Designing a nanobody against a Thermotoga maritima sensor protein

The target is a sensor protein from Thermotoga maritima, or possibly one domain of it: METAIITLSKDGRITEWNKKAEQLFGLKKENVLGRRLKDLPDFEEIGSVAESVFENKEPVFLNFYKFGERYFNIRFSPFRNAKTQLLEGVIITIDD

The starting nanobody, numbered sequentially along the chain, is: QVQLQESGGGLVQAGGSLRLSCAASGSTLSKYFVGWYRQAPGKEREFVATILGSSYRNYADSVKGRFTISRDNAKNTVYLQMNSLKPEDTAVYYCAVSRQNDVRGVESADYWGQGTQVTVSS

A model of the two together, with the target as the first chain:
């Protein structure tokens, strides 16, 4: 998979961190699950955008976002439980 | 549709301060990146600052430490506090909203205000 995927719960805690995210950011899934994204080094801004997306229930994008020496396109999308239709969290997709 | 109205521009001496306002109707500004852009005579429009939600703010390097973006949700208004103004800050300042933030250009904005003139004399 060439896209990093991070999924957050409604309180901003990491519920998914795929293999590409491990490769891009050098953090293993088992070391980040359950932590707030905003509390990880270098993720305060991305976490703040995600928090706003959950509050506003509207997707947003960061284009040509600089992270270290690289540039990413980042999509933030709210998502809902398929059965209950309740808002569950935010999906963050990151492409190089 | 979102309609944006800028205000607060004017003539000011170098070293002075101005506060610009961007008031919106038609939608809640908190859902969008709300950005300030400026265009000096003979130059392309350039990014100044953006705000999203309660926590995310970003600034062009040329204004960091001098300009502060903020919001008042009750008034559905975003502000740009401009301190330590320099003649090179002279421009028409535009408020814009978008679901995208791209520091390279203005094509990402969904809606634009009409602009407010800021003139900084030396």
């Amino acid at each position: 998979m060439e896209t990093a995927i991070i999924t957050l719960s409604k309180d901003g805690r990491i519920t998914e961190w795929n293999k590409k995210a491990e490769q891009l950011f050098g953090l293993k899934k088992e070391n980040v699950l359950g932590r707030r994204l905003k509390d990880l080094p270098d993720f305060e801004e991305i976490g703040s955008v995600a928090e706003s997306v959950f509050e506003n229930k509207e997707p947003v994008f960061l284009n040509f976002y600089k992270f270290g020496e690289r540039y990413f396109n980042i999509r933030f999308s709210p998502f809902r439980n398929a059965k209950t239709q309740l808002l569950e969290g935010v999906i963050i997709t990151i492409d190089d | 549709q979102v309609q944006l109205q800028e205000s607060g521009g004017g003539l000011v001496q170098a070293g002075g301060s101005l506060r610009l306002s961007c008031a919106a109707s038609g939608s809640t500004l908190s859902k969008y990146f709300v950005g300030w852009y400026r265009q000096a005579p003979g130059k392309e429009r350039e990014f100044v600052a953006t705000i999203l939600g309660s926590s995310y703010r970003n600034y062009a390097d040329s204004v960091k430490g001098r300009f502060t973006i903020s919001r008042d949700n009750a008034k559905n208004t975003v502000y740009l506090q401009m301190n330590s103004l320099k003649p090179e800050d002279t421009a028409v300042y535009y408020c814009a909203v978008s679901r995208q933030n791209d520091v390279r250009g203005v094509e990402s904005a969904d809606y634009w205000g009409q602009g407010t003139q800021v003139t900084v004399s030396s």

All structures and outcomes here are computational predictions, with each effect on binding computed from a modelled interface rather than measured in an experiment.

Trial 1 makes the change Gln100→Lys in the binder's CDR3, and it scores below the starting design, which is our template. The glutamine rests against the target's Phe61 and forms a hydrogen bond with its Asn63. Lysine keeps a long carbon chain but trades the neutral amide for a positive charge. The variant has no reliable placement on the target, so we cannot tell what the lysine touches or why it falls short on this template.

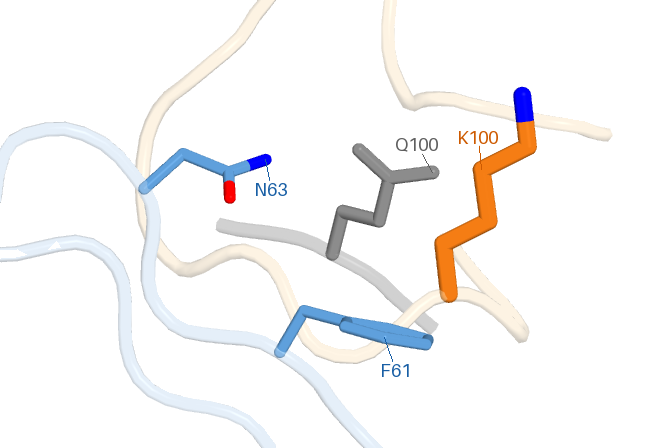
Gln100→Lys is overlaid on the template's pose near Phe61 and Asn63, with the old side chain gray, the new one orange and the target's residues blue. Here and below, any dashes link polar atoms that lie close in one sampled model; the text goes by what most predictions agree on, which may be fewer bonds.

Trial 2 moves one place along CDR3 to Asn101→Gly, which is computed to be unfavorable. The backbone of Asn101 hydrogen-bonds to the backbone of the target's Phe61 and Asn63, much as neighboring strands pair in a sheet. Glycine could in principle make the same bonds, yet the modelled complex becomes uncertain. Its extra flexibility may make the loop harder to hold against that strand.

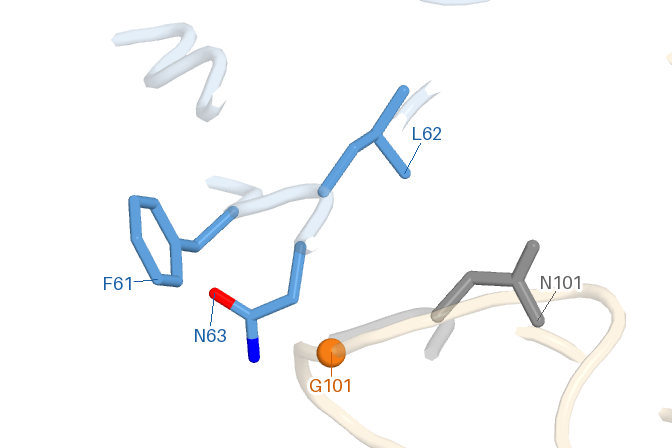
Asn101→Gly is shown with the target's Phe61, Leu62 and Asn63.

Trial 3 combines Phe33→Tyr in CDR1, Leu52→Ser in CDR2 and Arg104→Leu in CDR3, and scores below the template. On the target, Phe33 covers Val60 and Leu62, Leu52 sits against Val49, Ser52 and Val60, and Arg104 lies on Phe64. The first two changes bring hydroxyl groups to a largely hydrophobic patch, which could be costly. With three changes and no dependable pose, though, we cannot single one out.

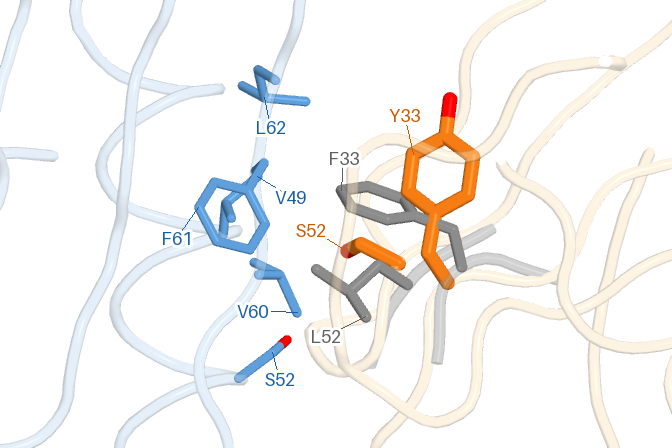
Phe33→Tyr and Leu52→Ser are superimposed on the template's pose beside the target's Val49, Ser52, Val60, Phe61 and Leu62.

In trial 4, the pair Lys31→Arg and Gln100→Leu is computed to be unfavorable. Lys31, in CDR1, leans on the target's Glu58, and arginine preserves its charge. Leucine at 100 could suit the ring of the target's Phe61, but its side chain cannot hydrogen-bond to Asn63. The model does not settle on a binding arrangement, so the cause stays open.

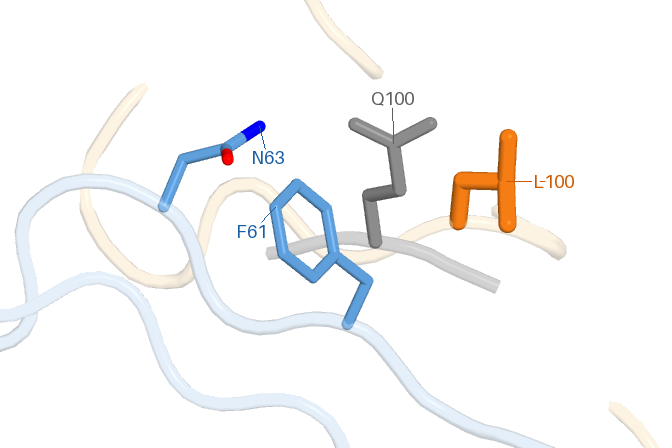
Gln100→Leu appears next to the target's Phe61 and Asn63.

Trial 5 tests Arg104→Ile by itself, and the result scores below the template. Arginine reaches the target's Phe64 with a long side chain ending in a flat, charged group, a good general partner for an aromatic ring. The shorter, branched isoleucine leaves the docking in doubt. We can infer that hydrophobicity alone is not enough here.

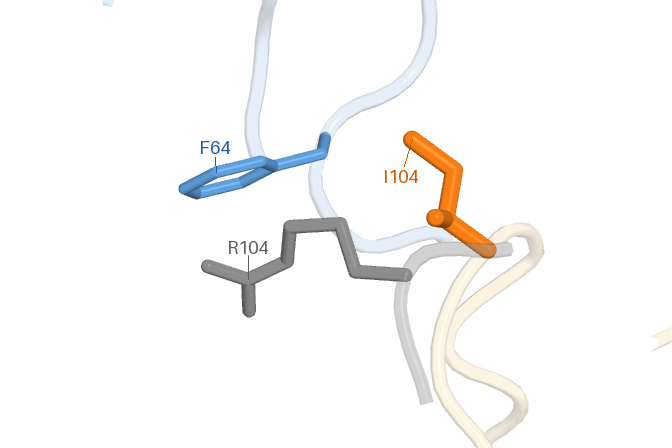
Arg104→Ile is laid over the template's pose at the target's Phe64.

Trial 6 pairs Ser30→Gly with Arg104→Lys, and this variant scores below the template too. Ser30, in CDR1, uses its backbone to hydrogen-bond to the target's Asn56, and glycine may loosen that stretch. Lysine keeps the charge at 104 but lacks arginine's flat end to set against the target's Phe64. Either could matter, and there is no trustworthy complex to decide between them.

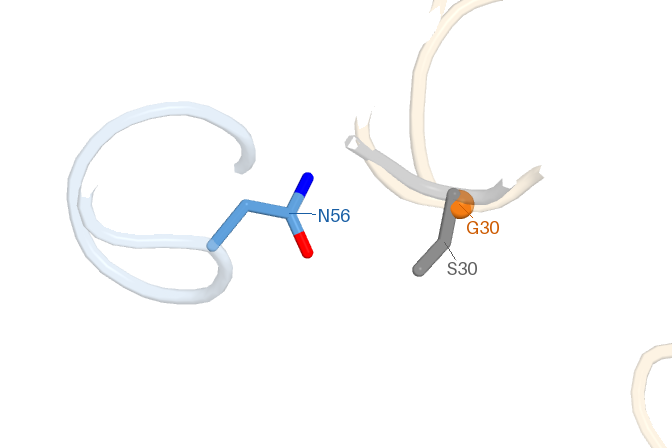
Ser30→Gly is seen beside the target's Asn56.

Trial 7 makes the change Asn101→His and scores above the template. Histidine keeps the backbone hydrogen bonds to the target's Phe61 and Asn63, and adds packing against Leu62 between them. Next door, the binder's Asp102 gains a contact with the target's Phe64. Compare this with glycine: the position appears to benefit from a side chain that covers the target's leucine while the backbone stays paired. The His101 design becomes the template.

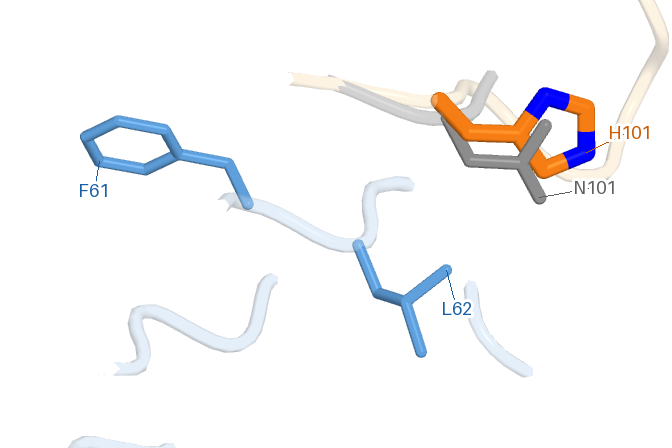
Asn101→His is shown with the target's Phe61 and Leu62.

Trial 8 brings together Ser55→Asn and Tyr56→Gly in CDR2 with Asp102→Tyr in CDR3, and is computed to be strongly unfavorable. In the template, Ser55 hydrogen-bonds to Ser48 on the target's helix, Tyr56 lies across the target's Glu45, Val49 and Leu62, and Asp102 meets its Asn63 and Phe64. So one ring is removed from the helix and another is added by the strand. No convincing pose emerges, and the blame cannot be divided.

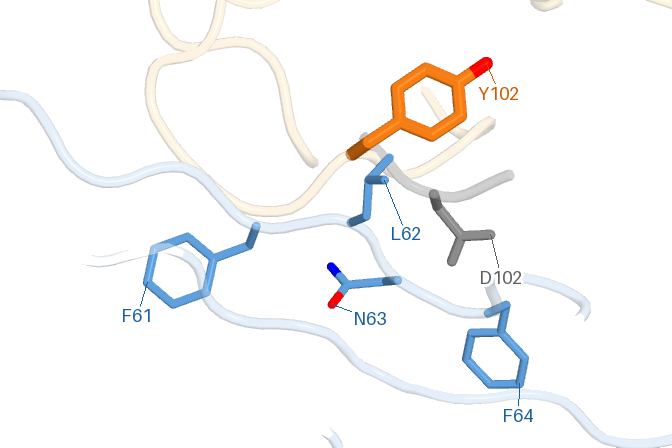
Asp102→Tyr is overlaid on the template's pose along the target's Phe61, Leu62, Asn63 and Phe64.

Trial 9 takes Asp102→Leu alone, and it scores far below the template. Leucine branches at the same point as aspartate and might seem a natural neighbor for the target's Phe64, but the binder can no longer be placed with any assurance. The small carboxylate may help shape CDR3, or may sit more comfortably by the target's polar Asn63. The contacts do not resolve this.

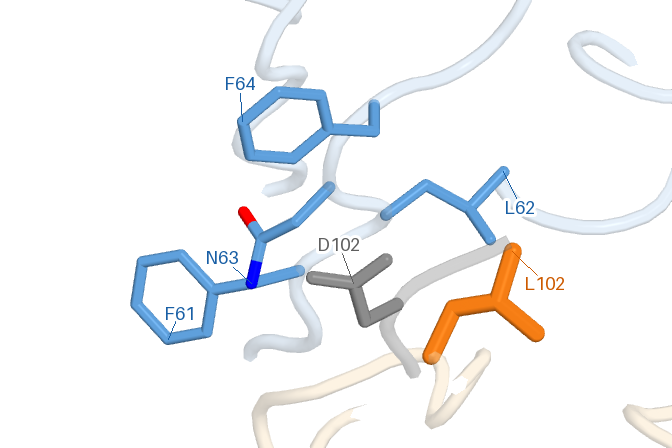
Asp102→Leu is superimposed on the template's pose near the target's Phe61, Leu62, Asn63 and Phe64.

Trial 10 joins Ser54→Gly in CDR2 to Asp102→Thr, a combination computed to be unfavorable. Ser54 has no consistent contact, and glycine only grazes the target's Ser52 and Glu55. Thr102 still meets the target's Asn63, but both it and the binder's Arg104 lose Phe64. Meanwhile, the binder's Ser55 and Tyr56 pick up packing on the target's Ser48, and Ser55 gains a hydrogen bond to its Glu51. Those gains on the helix apparently do not make up for the loss on the strand, although neither change is isolated.

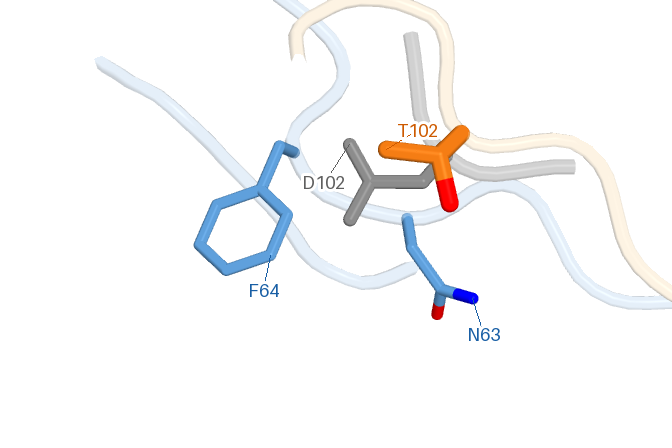
Asp102→Thr appears with the target's Asn63 and Phe64.

For trial 11 the changes are Ser55→Asn and Tyr56→Leu, and the variant scores far below the template. Asparagine alters the reach of the group that bonds to the target's Ser48. Leucine is hydrophobic, but it offers no broad, flat face for the target's Glu45, Val49 and Leu62. The predicted pose is unreliable, and since Asn55 has only appeared alongside a loss of the ring at 56, we cannot separate their effects.

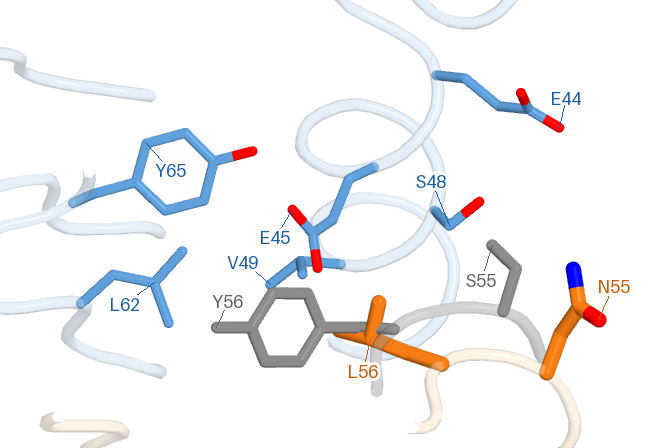
Ser55→Asn and Tyr56→Leu are shown among the target's Glu44, Glu45, Ser48, Val49, Leu62 and Tyr65.

Trial 12 is the single change Tyr56→Glu, computed to be highly unfavorable. The ring that covers the target's Val49 and Leu62 gives way to a negative charge, close to the target's own Glu45. No well-defined complex results. Lost hydrophobic cover and charge repulsion are both plausible reasons.

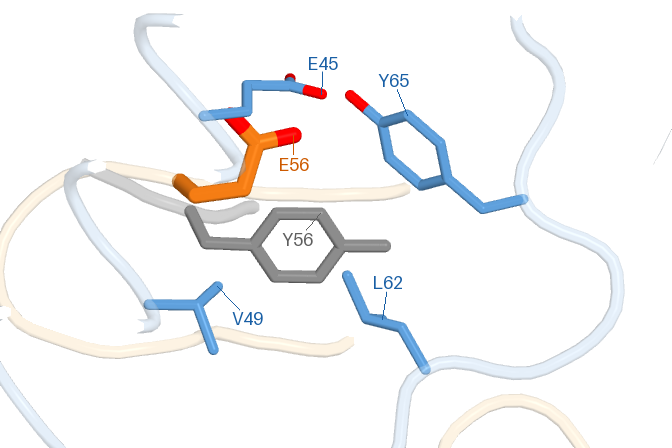
Tyr56→Glu is laid over the template's pose by the target's Glu45, Val49, Leu62 and Tyr65.

With Thr28→Ala in CDR1 and Arg57→Gly in CDR2, trial 13 scores well below the template. Thr28 makes no lasting contact, and Arg57 only brushes the target's Glu45, yet the variant's position on the target becomes uncertain. Direct contacts do not explain so large a drop. Perhaps glycine loosens the loop that presents the binder's Tyr56, or the arginine's charge helps near the acidic helix.

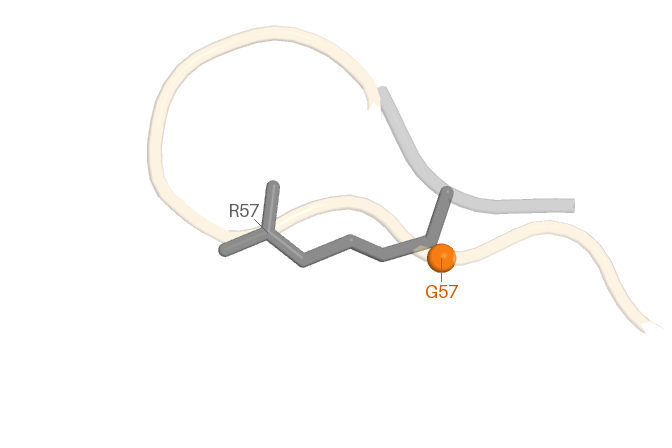
Arg57→Gly is overlaid on the template's pose, with no target residue near enough to be drawn.

Trial 14 combines Tyr56→Phe with Val103→Met in CDR3, and scores far above the template. Phenylalanine retains the tyrosine's contacts with the target's Glu45, Val49 and Leu62, so the hydroxyl looks dispensable. Methionine, like valine, pairs its backbone with the target's Asn63 and nestles against Phe64 and Tyr65. The binder's Asp102 actually loses its contact with Phe64, so the list of partners does not account for the gain. A longer, flexible methionine may fit the two rings better, and a ring without a hydroxyl may be easier to bury, but neither change is tested alone. Both go into the template.

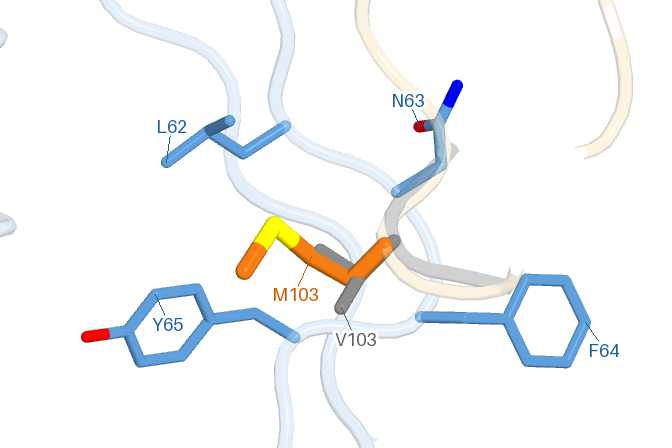
Val103→Met is seen with the target's Leu62, Asn63, Phe64 and Tyr65.

Trial 15 makes three CDR3 changes, Gln100→Lys, Glu107→Pro and Ser108→Thr, which together are computed to be favorable. Lys100 stays against the target's Phe61 without the glutamine's hydrogen bond to Asn63, and the binder's Leu52 picks up contact with the target's Val60. Positions 107 and 108 have no regular contact before or after. Proline might stiffen the loop, and the more positive charge might suit this acidic surface. Notice that the same lysine is unfavorable in trial 1. Either its setting matters or the other two changes outweigh its cost. All three are carried forward.

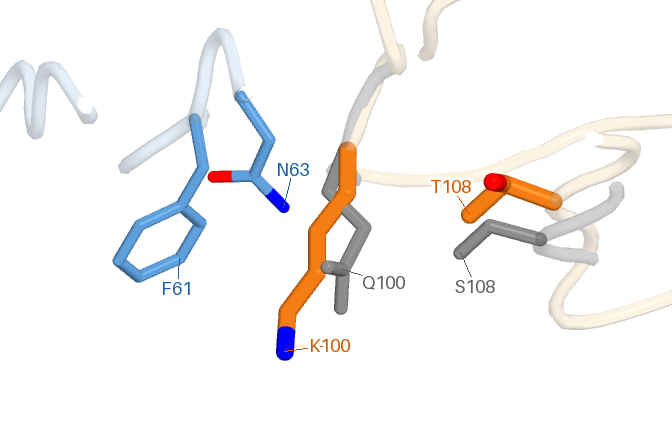
Gln100→Lys and Ser108→Thr are shown with the target's Phe61 and Asn63.

In trial 16, Ser55→Phe scores above the template. Serine offers one hydrogen bond to the target's Ser48. Phenylalanine instead spreads along the helix over Ser48, Glu51, Ser52 and Glu55, and its backbone hydrogen-bonds to that Ser52. The binder's Ser54 gains a backbone hydrogen bond to the target's Glu55, Phe56 gains contact with the target's Ser48, and Arg99 bonds to the backbone of the target's Pro59. In exchange, the binder's Ser30 gives up one hydrogen bond to the target's Asn56, and Lys31 loses touch with it. The wider coverage probably wins out, since even glutamates have carbon stems on which a ring can lie. Phe55 joins the template.

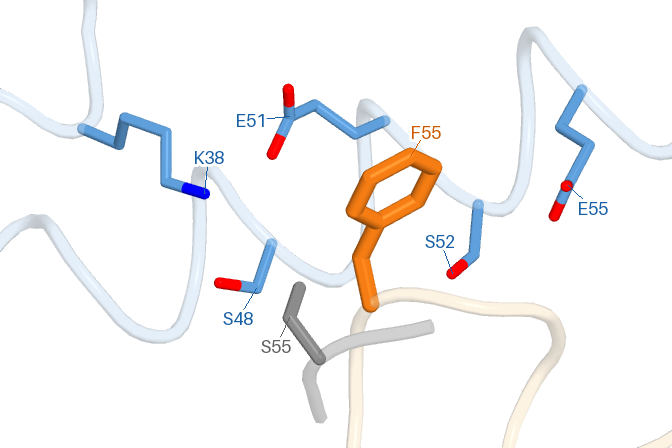
Ser55→Phe appears beside the target's Lys38, Ser48, Glu51, Ser52 and Glu55.

Trial 17 pairs Phe33→Glu with Arg99→Tyr and is computed to be very unfavorable. Phe33 shields the target's Val60 and Leu62, a poor setting for a charge. Arg99, in CDR3, lies against the target's Glu58 and forms a salt bridge with it, while also hydrogen-bonding to the backbone at Pro59 and Phe61. Tyrosine cannot make that salt bridge. The model finds no secure pose, and either change could be responsible.

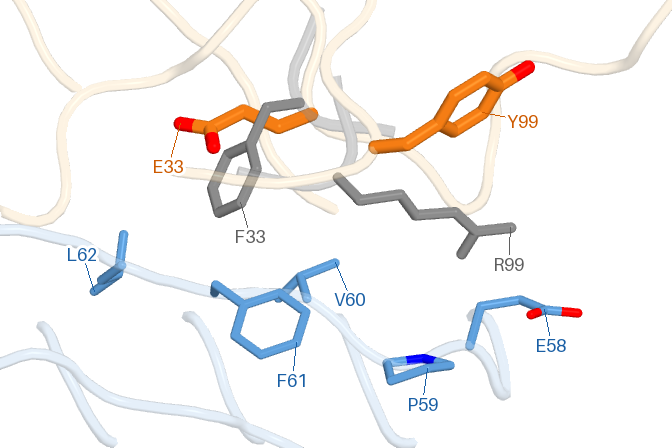
Phe33→Glu and Arg99→Tyr are superimposed on the template's pose along the target's Glu58, Pro59, Val60, Phe61 and Leu62.

Trial 18 makes the change Phe56→Lys, which scores far below the template. Lysine does form a salt bridge with the target's Glu45, but it gives up the ring's contacts with Ser48 and Val49. The rest of CDR2 suffers too: the binder's Leu52 loses its backbone hydrogen bond to the target's Ser52, and Ser54 loses its bonds to the target's Glu55. With both an acid and a base unfavorable here, the likeliest reading is that the ring seats the loop on the helix in a way that charge cannot.

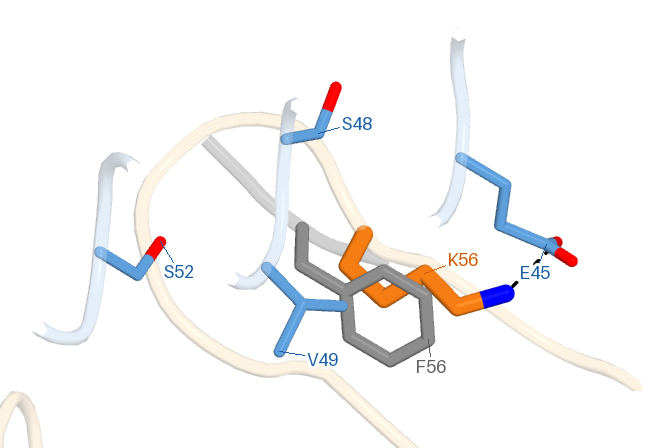
Phe56→Lys is shown with the target's Glu45, Ser48, Val49 and Ser52.

The best design overall is the template from trial 16. It carries Ser55→Phe, Tyr56→Phe, Gln100→Lys, Asn101→His, Val103→Met, Glu107→Pro and Ser108→Thr. It scores far above the starting nanobody, and its interface is predicted with confidence.

Its sequence is: QVQLQESGGGLVQAGGSLRLSCAASGSTLSKYFVGWYRQAPGKEREFVATILGSFFRNYADSVKGRFTISRDNAKNTVYLQMNSLKPEDTAVYYCAVSRKHDMRGVPTADYWGQGTQVTVSS

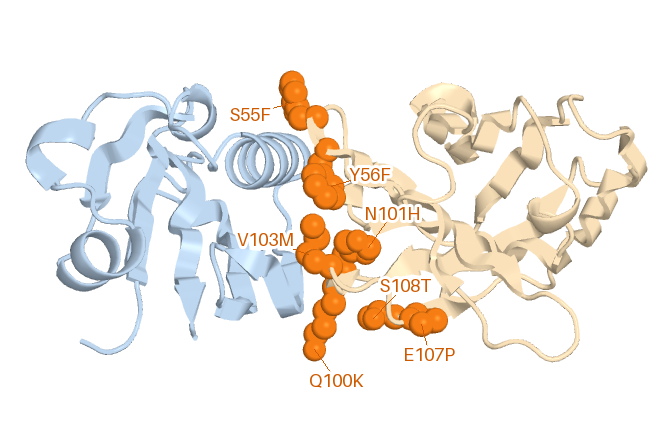
The whole final complex has the target in pale blue and the binder in pale orange, with side chains that differ from the start as orange spheres.

So what does this target want from a binder? The predictions favor holding its strand and its helix together. Along the strand, they favor a CDR3 whose backbone pairs with the target's Phe61 and Asn63 through binder positions 99, 101 and 103. The best design sets Arg99 against the target's Glu58, His101 on its Leu62, Met103 on its Phe64 and Tyr65, and Arg104 on its Phe64. On the helix, the predictions favor aromatic rings at binder positions 55 and 56, despite the surrounding glutamates. Between helix and strand, the binder's hydrophobic Phe33 and Leu52 cover the target's Val49, Val60 and Leu62, though neither is tested alone.

The predictions weigh against a charge at binder position 56, glycine at 101, leucine at 102 and isoleucine at 104, and every variant that replaces Asp102 or Arg104 scores below its template. They also suggest care in trimming loop residues that make little contact, and in trading a well-placed ring for a single salt bridge.